Interviewer: The target is an autophagy-related protein from Tetrahymena thermophila: MDSNKRYKDLLSEDQRKSECENIRKSYPDKIPLIIEKHPKSKLEQIDRTKFLILEKLRVYQVNTIIRRKMSLNKVDALYLFVNDNILLRGDQCLKDVYEKYKDSDGFIYLSYCEYSSFGKNI

The starting nanobody, numbered sequentially like the target, is: QVQLVETGGGLVQPGGSLKLSCAASGSVSSFEYMGWYRQAPGKQRELVATMTGDGSTDSEDSVKGRFTISRDNAKNTVYLQMNSLKPEDTAVYYCNALRDVSSWDAYWGQGTQVTVSS

Structure prediction before any mutation:
């Protein structure tokens, strides 16, 4: 285990809701994301998990941002999951993914992994 | 911190062209993405075109083929080339940039008016 702490373990629900409400007021066309290492991934866990990404971007563009920001360029493949179990397709629009899967606190929770085999059909 | 200043707006005939500039006080190559937005009277602000930090661009369907976003890293400037302008393109155009998606470090310009008068 690289780290036992997830973003939801570090902040109360009220704190997370307040963060999302404030940022959504200022930037209604951007999505507040939490991006963390998938529990089954052997990749390095990043220190920074909170992201603000334009809602019109597609998942493959989010992957590019993660690779650049987290220095994951050497990984042959990088997959994104919602709630550790729903594999995202690269051509999906982030806005549509957000509307379908956003948490009650207003964040959407993504995890990255070098393998796609951990995703389950929902 | 970064300041964004839009220039290049004005009055133009239908079918005409304008090139908007967004000058940044910091390096534009460091932004995770940049975008042009517009807001017409009585309407919500809408996205027009985006560029990600790797140089990839996209335009919204309503302006696709007519508007092109680009940048000049040496001048720290982002552009919006607008061709085949229509009266419905009349709006205040805003430049927006997000420098660091992890710190939510985003910046807006003050806007520049574009008027397409038939």
């Amino acid at each position: 285990m690289d780290s036992n702490k997830r973003y939801k373990d570090l902040l109360s629900e009220d704190q997370r809701k307040s963060e999302c409400e404030n940022i959504r007021k200022s930037y209604p066309d951007k999505i507040p994301l939490i991006i963390e290492k998938h529990p089954k991934s052997k990749l390095e866990q990043i220190d920074r998990t909170k992201f603000l990404i334009l809602e019109k971007l597609r998942v493959y563009q989010v992957n590019t941002i993660i690779r650049r920001k987290m220095s994951l360029n050497k990984v042959d493949a990088l997959y994104l999951f919602v709630n550790d179990n729903i594999l995202l397709r690269g051509d999906q629009c982030l806005k549509d993914v957000y509307e379908k899967y956003k948490d009650s606190d207003g964040f959407i929770y993504l995890s990255y992994c070098e393998y796609s085999s951990f995703g389950k059909n929902i | 911190q970064v300041q964004l200043v839009e220039t290049g707006g004005g009055l133009v005939q239908p079918g005409g062209s304008l090139k908007l500039s967004c000058a940044a006080s910091g390096s534009v190559s460091s932004f995770e993405y940049m975008g042009w937005y517009r807001q017409a009277p009585g309407k919500q602000r809408e996205l027009v075109a985006t560029m990600t930090g790797d140089g990839s661009t996209d335009s919204e369907d309503s302006v696709k083929g007519r508007f092109t976003i680009s940048r000049d890293n040496a001048k720290n400037t982002v552009y919006l080339q607008m061709n085949s302008l229509k009266p419905e393109d009349t709006a205040v155009y805003y430049c927006n940039a997000l420098r660091d998606v992890s710190s939510w470090d985003a910046y807006w310009g003050q806007g520049t008016q574009v008027t397409v008068s038939s």

How does it sit?

Designer: CDR3 lies against a target strand, with V101 hydrogen-bonding backbone to backbone with the target's L52, and W104 nestling among its I23, K50, F51 and L52. The binder's Y33 covers target K30, I53, L54 and L57, while its acidic residues pair with target R48, K56, R68 and K69. All structures and outcomes here are computed, not measured.

Interviewer: Each round builds on the best design so far. S102 in CDR3 rests against the target's R48. How would S102K change engagement?

Designer: It is predicted to weaken it, and we keep serine. No reliable pose emerges, but lysine may be repelled by the target's R48 and K69.

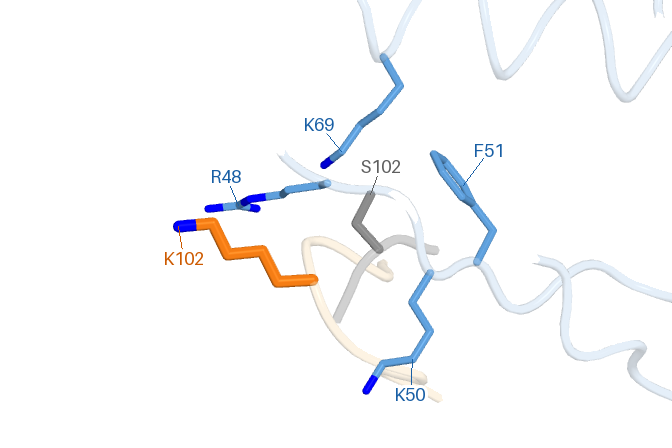
S102K near target R48, F51 and K69, with the old side chain gray, the new orange and target residues blue. The close-ups each come from a single predicted structure, whose polar contacts are dashed; some don't hold up in repeat predictions, and the text doesn't count them.

Interviewer: S29 in CDR1 grazes target R68, and V101 contacts target F51 and L52. Evaluate S29D+V101L: better, worse or equivalent?

Designer: A worse binder in the model, so both are dropped. The placement is uncertain. Leucine might crowd the strand pairing, though either replacement could be responsible.

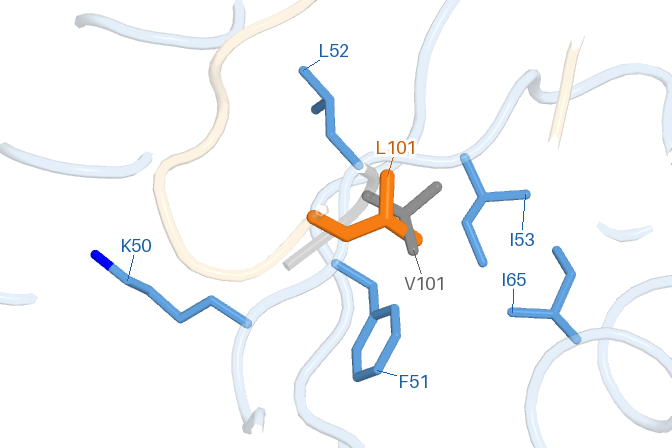
V101L beside target F51, L52 and I53.

Interviewer: Y33 in CDR1 bonds to the target backbone at L52 and L54, and S102 touches target R48. With Y33T+S102Y, would binding stay the same?

Designer: No, predicted binding falls, without a dependable pose, and neither stays. Threonine probably cannot match the tyrosine's reach, but the effects are not separable.

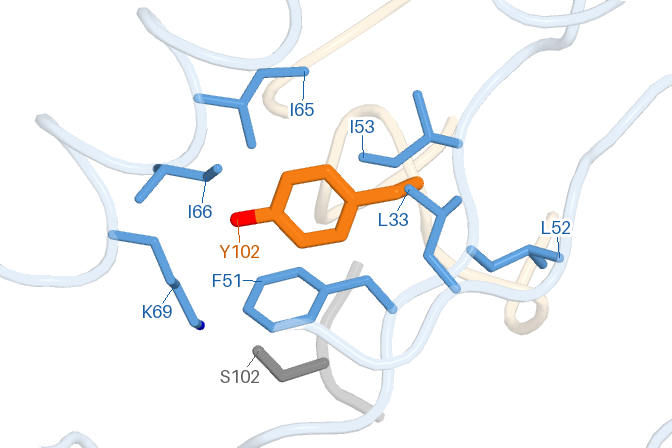
S102Y with target F51, I53 and K69.

Interviewer: V101, S102 and W104 line the target's R48 to L52 stretch. Is V101P+S102D+W104Y favourable?

Designer: Unfavourable, as computed, and discarded. The model cannot settle on a pose. Proline lacks a backbone NH for strand pairing, and tyrosine fills less space than tryptophan, so there are several suspects.

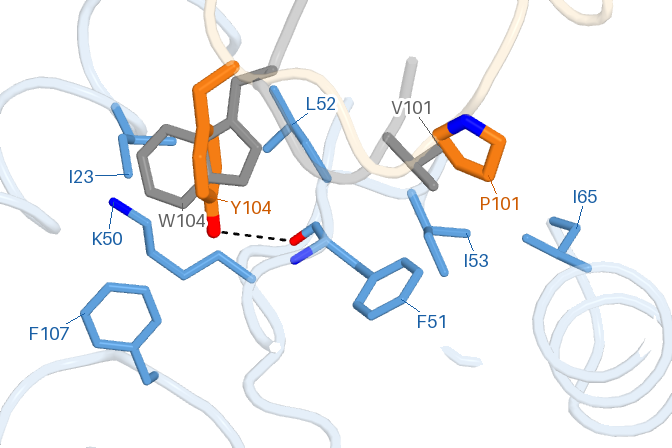
V101P and W104Y among target I23, F51 and L52.

Interviewer: In CDR2, G53 skims target R68 and D58 has no lasting contact. What does G53Q+D58Y do to engagement?

Designer: It strengthens predicted engagement, and both carry forward. Y58 packs against target L54, while Q53 finds no stable partner. Covering that leucine plausibly helps, although contacts also shift elsewhere, with Y33 losing some.

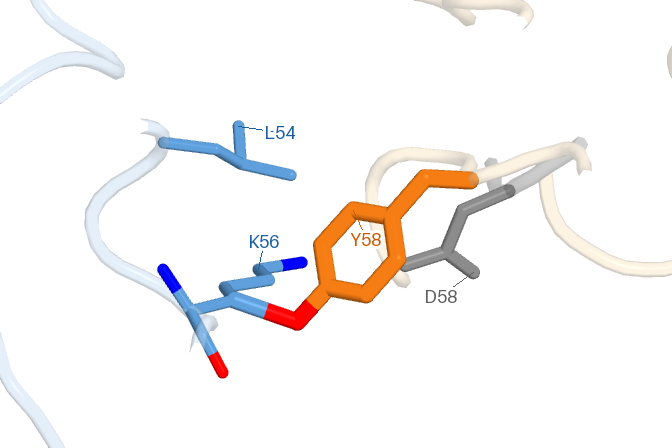
D58Y near target L54 and K56.

Interviewer: A106 in CDR3 leans on target Y27. How do you rate A106I?

Designer: Equivalent in the model, so alanine stays. Isoleucine meets the same ring, and its extra bulk apparently adds little.

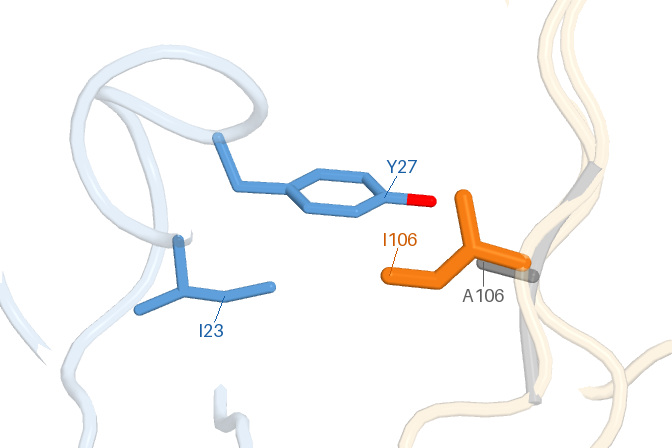
A106I beside target I23 and Y27.

Interviewer: S102 now touches target F51. If S102H were the only difference, would binding hold steady?

Designer: Yes, it is expected to, and serine remains. Histidine contacts target R48, F51 and K69 and bonds to the K50 backbone, but W104 loses its packing on F51, perhaps offsetting that. Being largely uncharged may explain why it is tolerated where lysine is not.

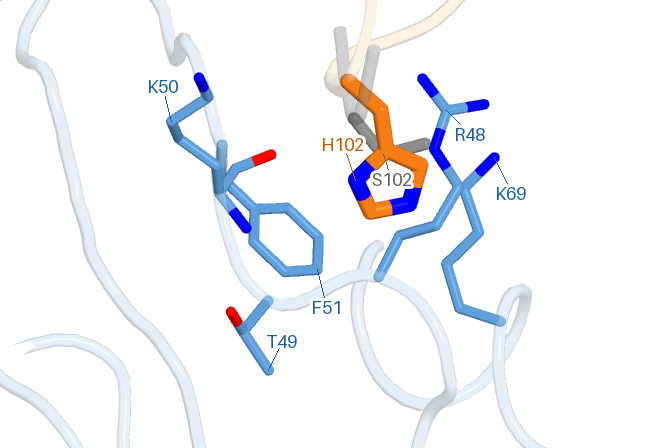
S102H among target R48, K50, F51 and K69.

Interviewer: N96 in CDR3 currently packs against and hydrogen-bonds to target Y27. Is N96Q a favourable replacement?

Designer: No, the prediction is unfavourable, and we retain asparagine. There is no trustworthy pose, but the added methylene may push the amide out of position.

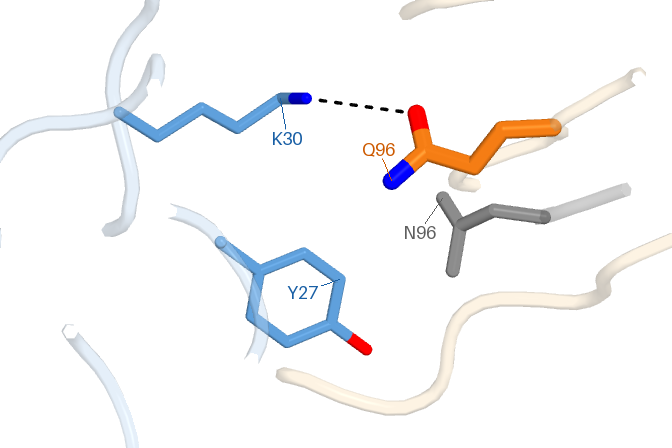
N96Q near target Y27 and K30.

Interviewer: Y33 now lies against target K30, and S103 in CDR3 has no regular partner. How would Y33L+S103G affect engagement?

Designer: It greatly weakens modelled engagement, leaving the pose unresolved, and is set aside. Both attempts to replace Y33 fare poorly, suggesting its ring and hydroxyl matter, though neither isolates it. Glycine could also loosen CDR3.

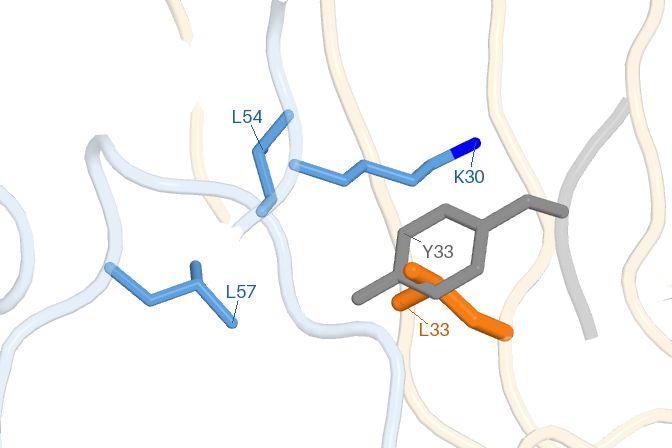
Y33L with target K30, L54 and L57.

Interviewer: E32 in CDR1 forms a salt bridge with target K69. Is E32D better, worse or equivalent?

Designer: A better binder by prediction, and we adopt it. The bridge survives, and the binder's L98 and V101 gain packing on target L52. The shorter acid may let the loops sit closer.

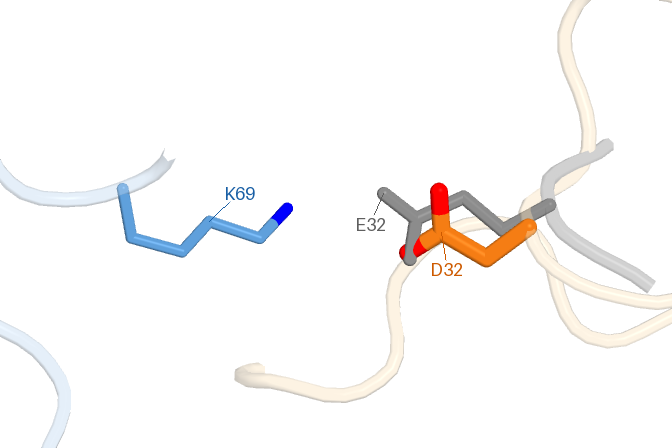
E32D beside target K69.

Interviewer: S56 in CDR2 makes no persistent contact. With S56T alone, would binding be unchanged?

Designer: Yes, computed binding is about the same, so serine stays. Threonine also finds no partner, presumably leaving its methyl nothing to cover.

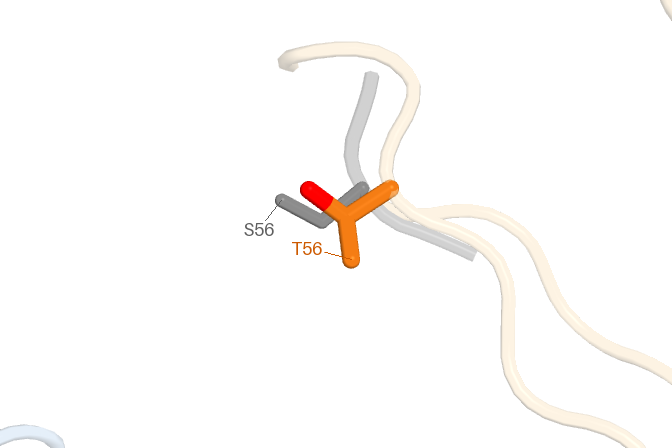
S56T, with no target residue close enough to draw.

Interviewer: L98 in CDR3 packs against target K30 and L52. Is L98V favourable?

Designer: Unfavourable in the model, so leucine remains. Valine only brushes K30, the pose shifts, and framework Y37 loses its packing on target Y27 and D29. The leucine seems to brace this arrangement.

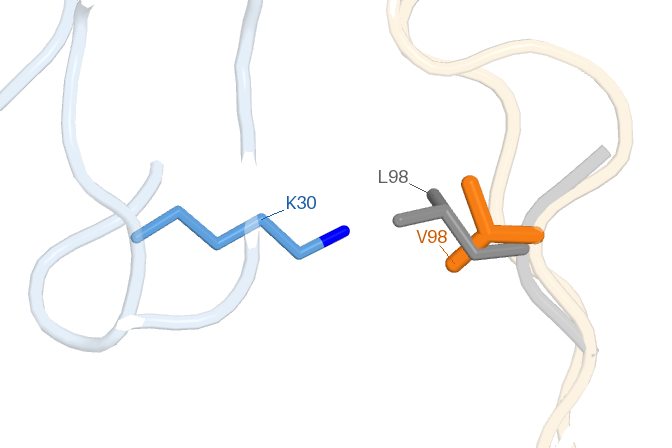
L98V near target K30.

Interviewer: In CDR2, T52 and S56 currently lack firm contacts, while S103 touches target R48. How would T52V+S56T+S103R alter engagement?

Designer: Predicted engagement strengthens, and all are kept. V52 packs against target L57, Q61 and I65, and binder T56 contacts target Y60 and hydrogen-bonds to Q61. R103 lies against R48 despite their like charges. CDR2's new grip on the helix is a plausible cause, but S56T alone is neutral and no single replacement can be credited.

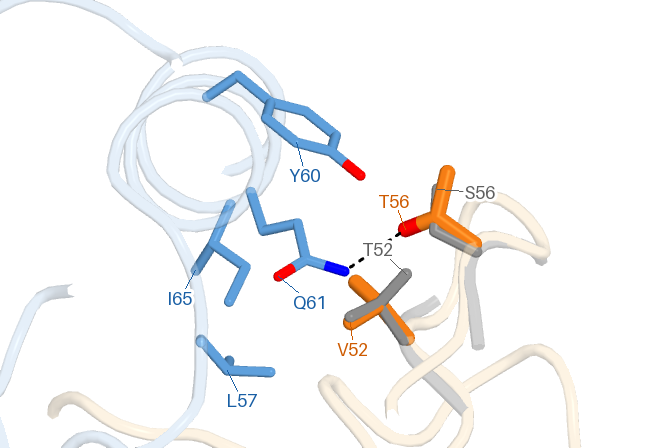
T52V and S56T with target L57, Y60, Q61 and I65.

Interviewer: Q53 now rests on target R68, and A106 has no steady partner. Your evaluation of Q53G+A106D?

Designer: A better predicted binder, and both go forward. The backbones of the binder's restored G53 and its S29 hydrogen-bond to R68, and D106 packs against target Y27. Removing glutamine may give the arginine access, though the aspartate could contribute too.

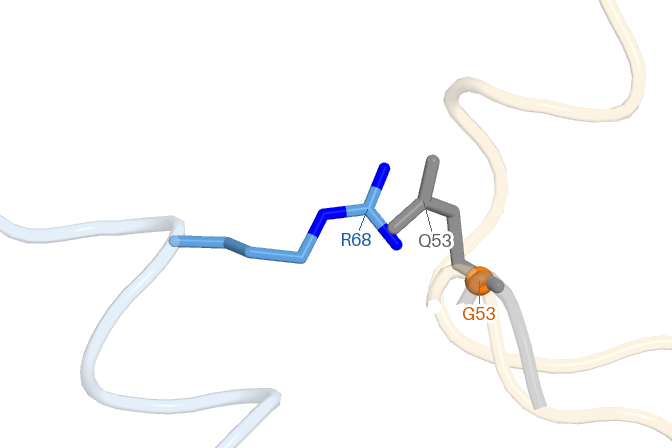
Q53G beside target R68.

Interviewer: In this design, L98 packs against target K30 only. If L98V were the sole difference, would binding stay the same?

Designer: No, it is predicted to rise, and valine is kept. It again only brushes K30, but now D106 forms a salt bridge with that lysine. Trimming the leucine probably makes room for this pairing, which is unavailable in the earlier round with alanine at 106.

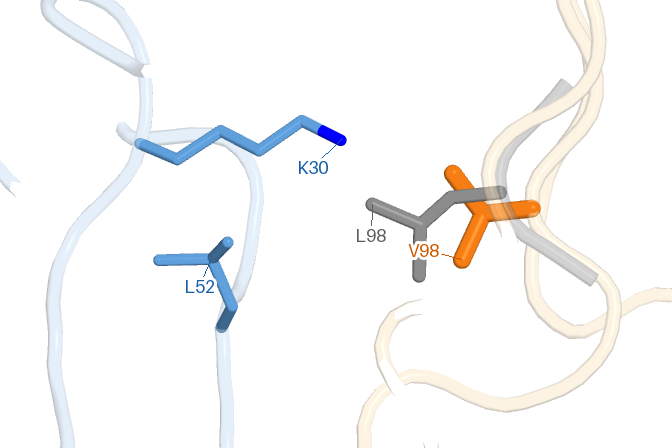
L98V near target K30 and L52.

Interviewer: G53 makes only glancing contact with target R68 here. Is G53S favourable?

Designer: Neutral in the prediction, so glycine stays. Serine packs against R68 and hydrogen-bonds to it, yet the contacts don't explain why that brings no gain.

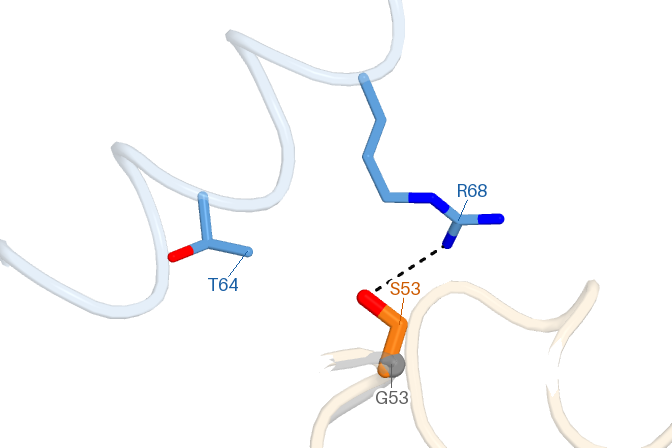
G53S near target T64 and R68.

Interviewer: Which design is best overall?

Designer: The one carrying E32D+T52V+S56T+D58Y+L98V+S103R+A106D. It has a confidently modelled interface and is predicted to bind far better than the start: QVQLVETGGGLVQPGGSLKLSCAASGSVSSFDYMGWYRQAPGKQRELVATMVGDGTTYSEDSVKGRFTISRDNAKNTVYLQMNSLKPEDTAVYYCNAVRDVSRWDDYWGQGTQVTVSS

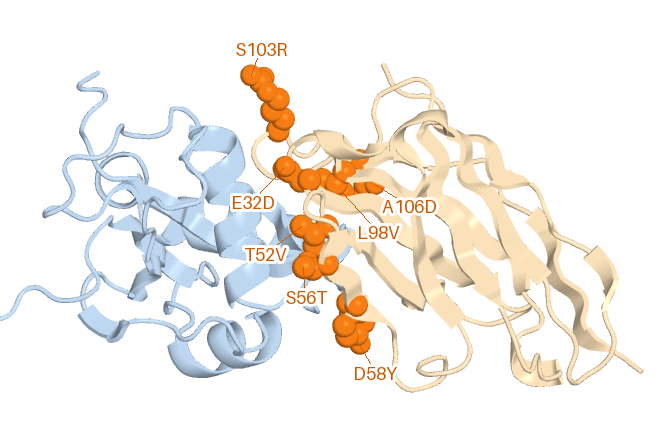
The final complex, with the target pale blue, the binder pale orange and side chains differing from the start as orange spheres.

Interviewer: What does this target want from a binder?

Designer: The predictions favour a CDR3 paired with the target's strand, with binder V101 bonding to the L52 backbone and a large aromatic at 104 against target I23, K50 and L52. They favour tyrosine at binder 33 over target L54 and L57, and tyrosine at 58, which ends up against target K56. For the target's helix, they favour a small hydrophobic residue at binder 52 and threonine beside it at 56.

Acids at binder 32 and 100 meet target K69, and one at 106 meets target K30, apparently helped by valine at 98. Glycine or serine suits binder 53. The predictions argue against lysine at 102, glutamine at 96 and shrinking 98 in a design without that acid at 106. Replacing Y33, V101 or W104 also looks risky, though those changes appear only in combinations.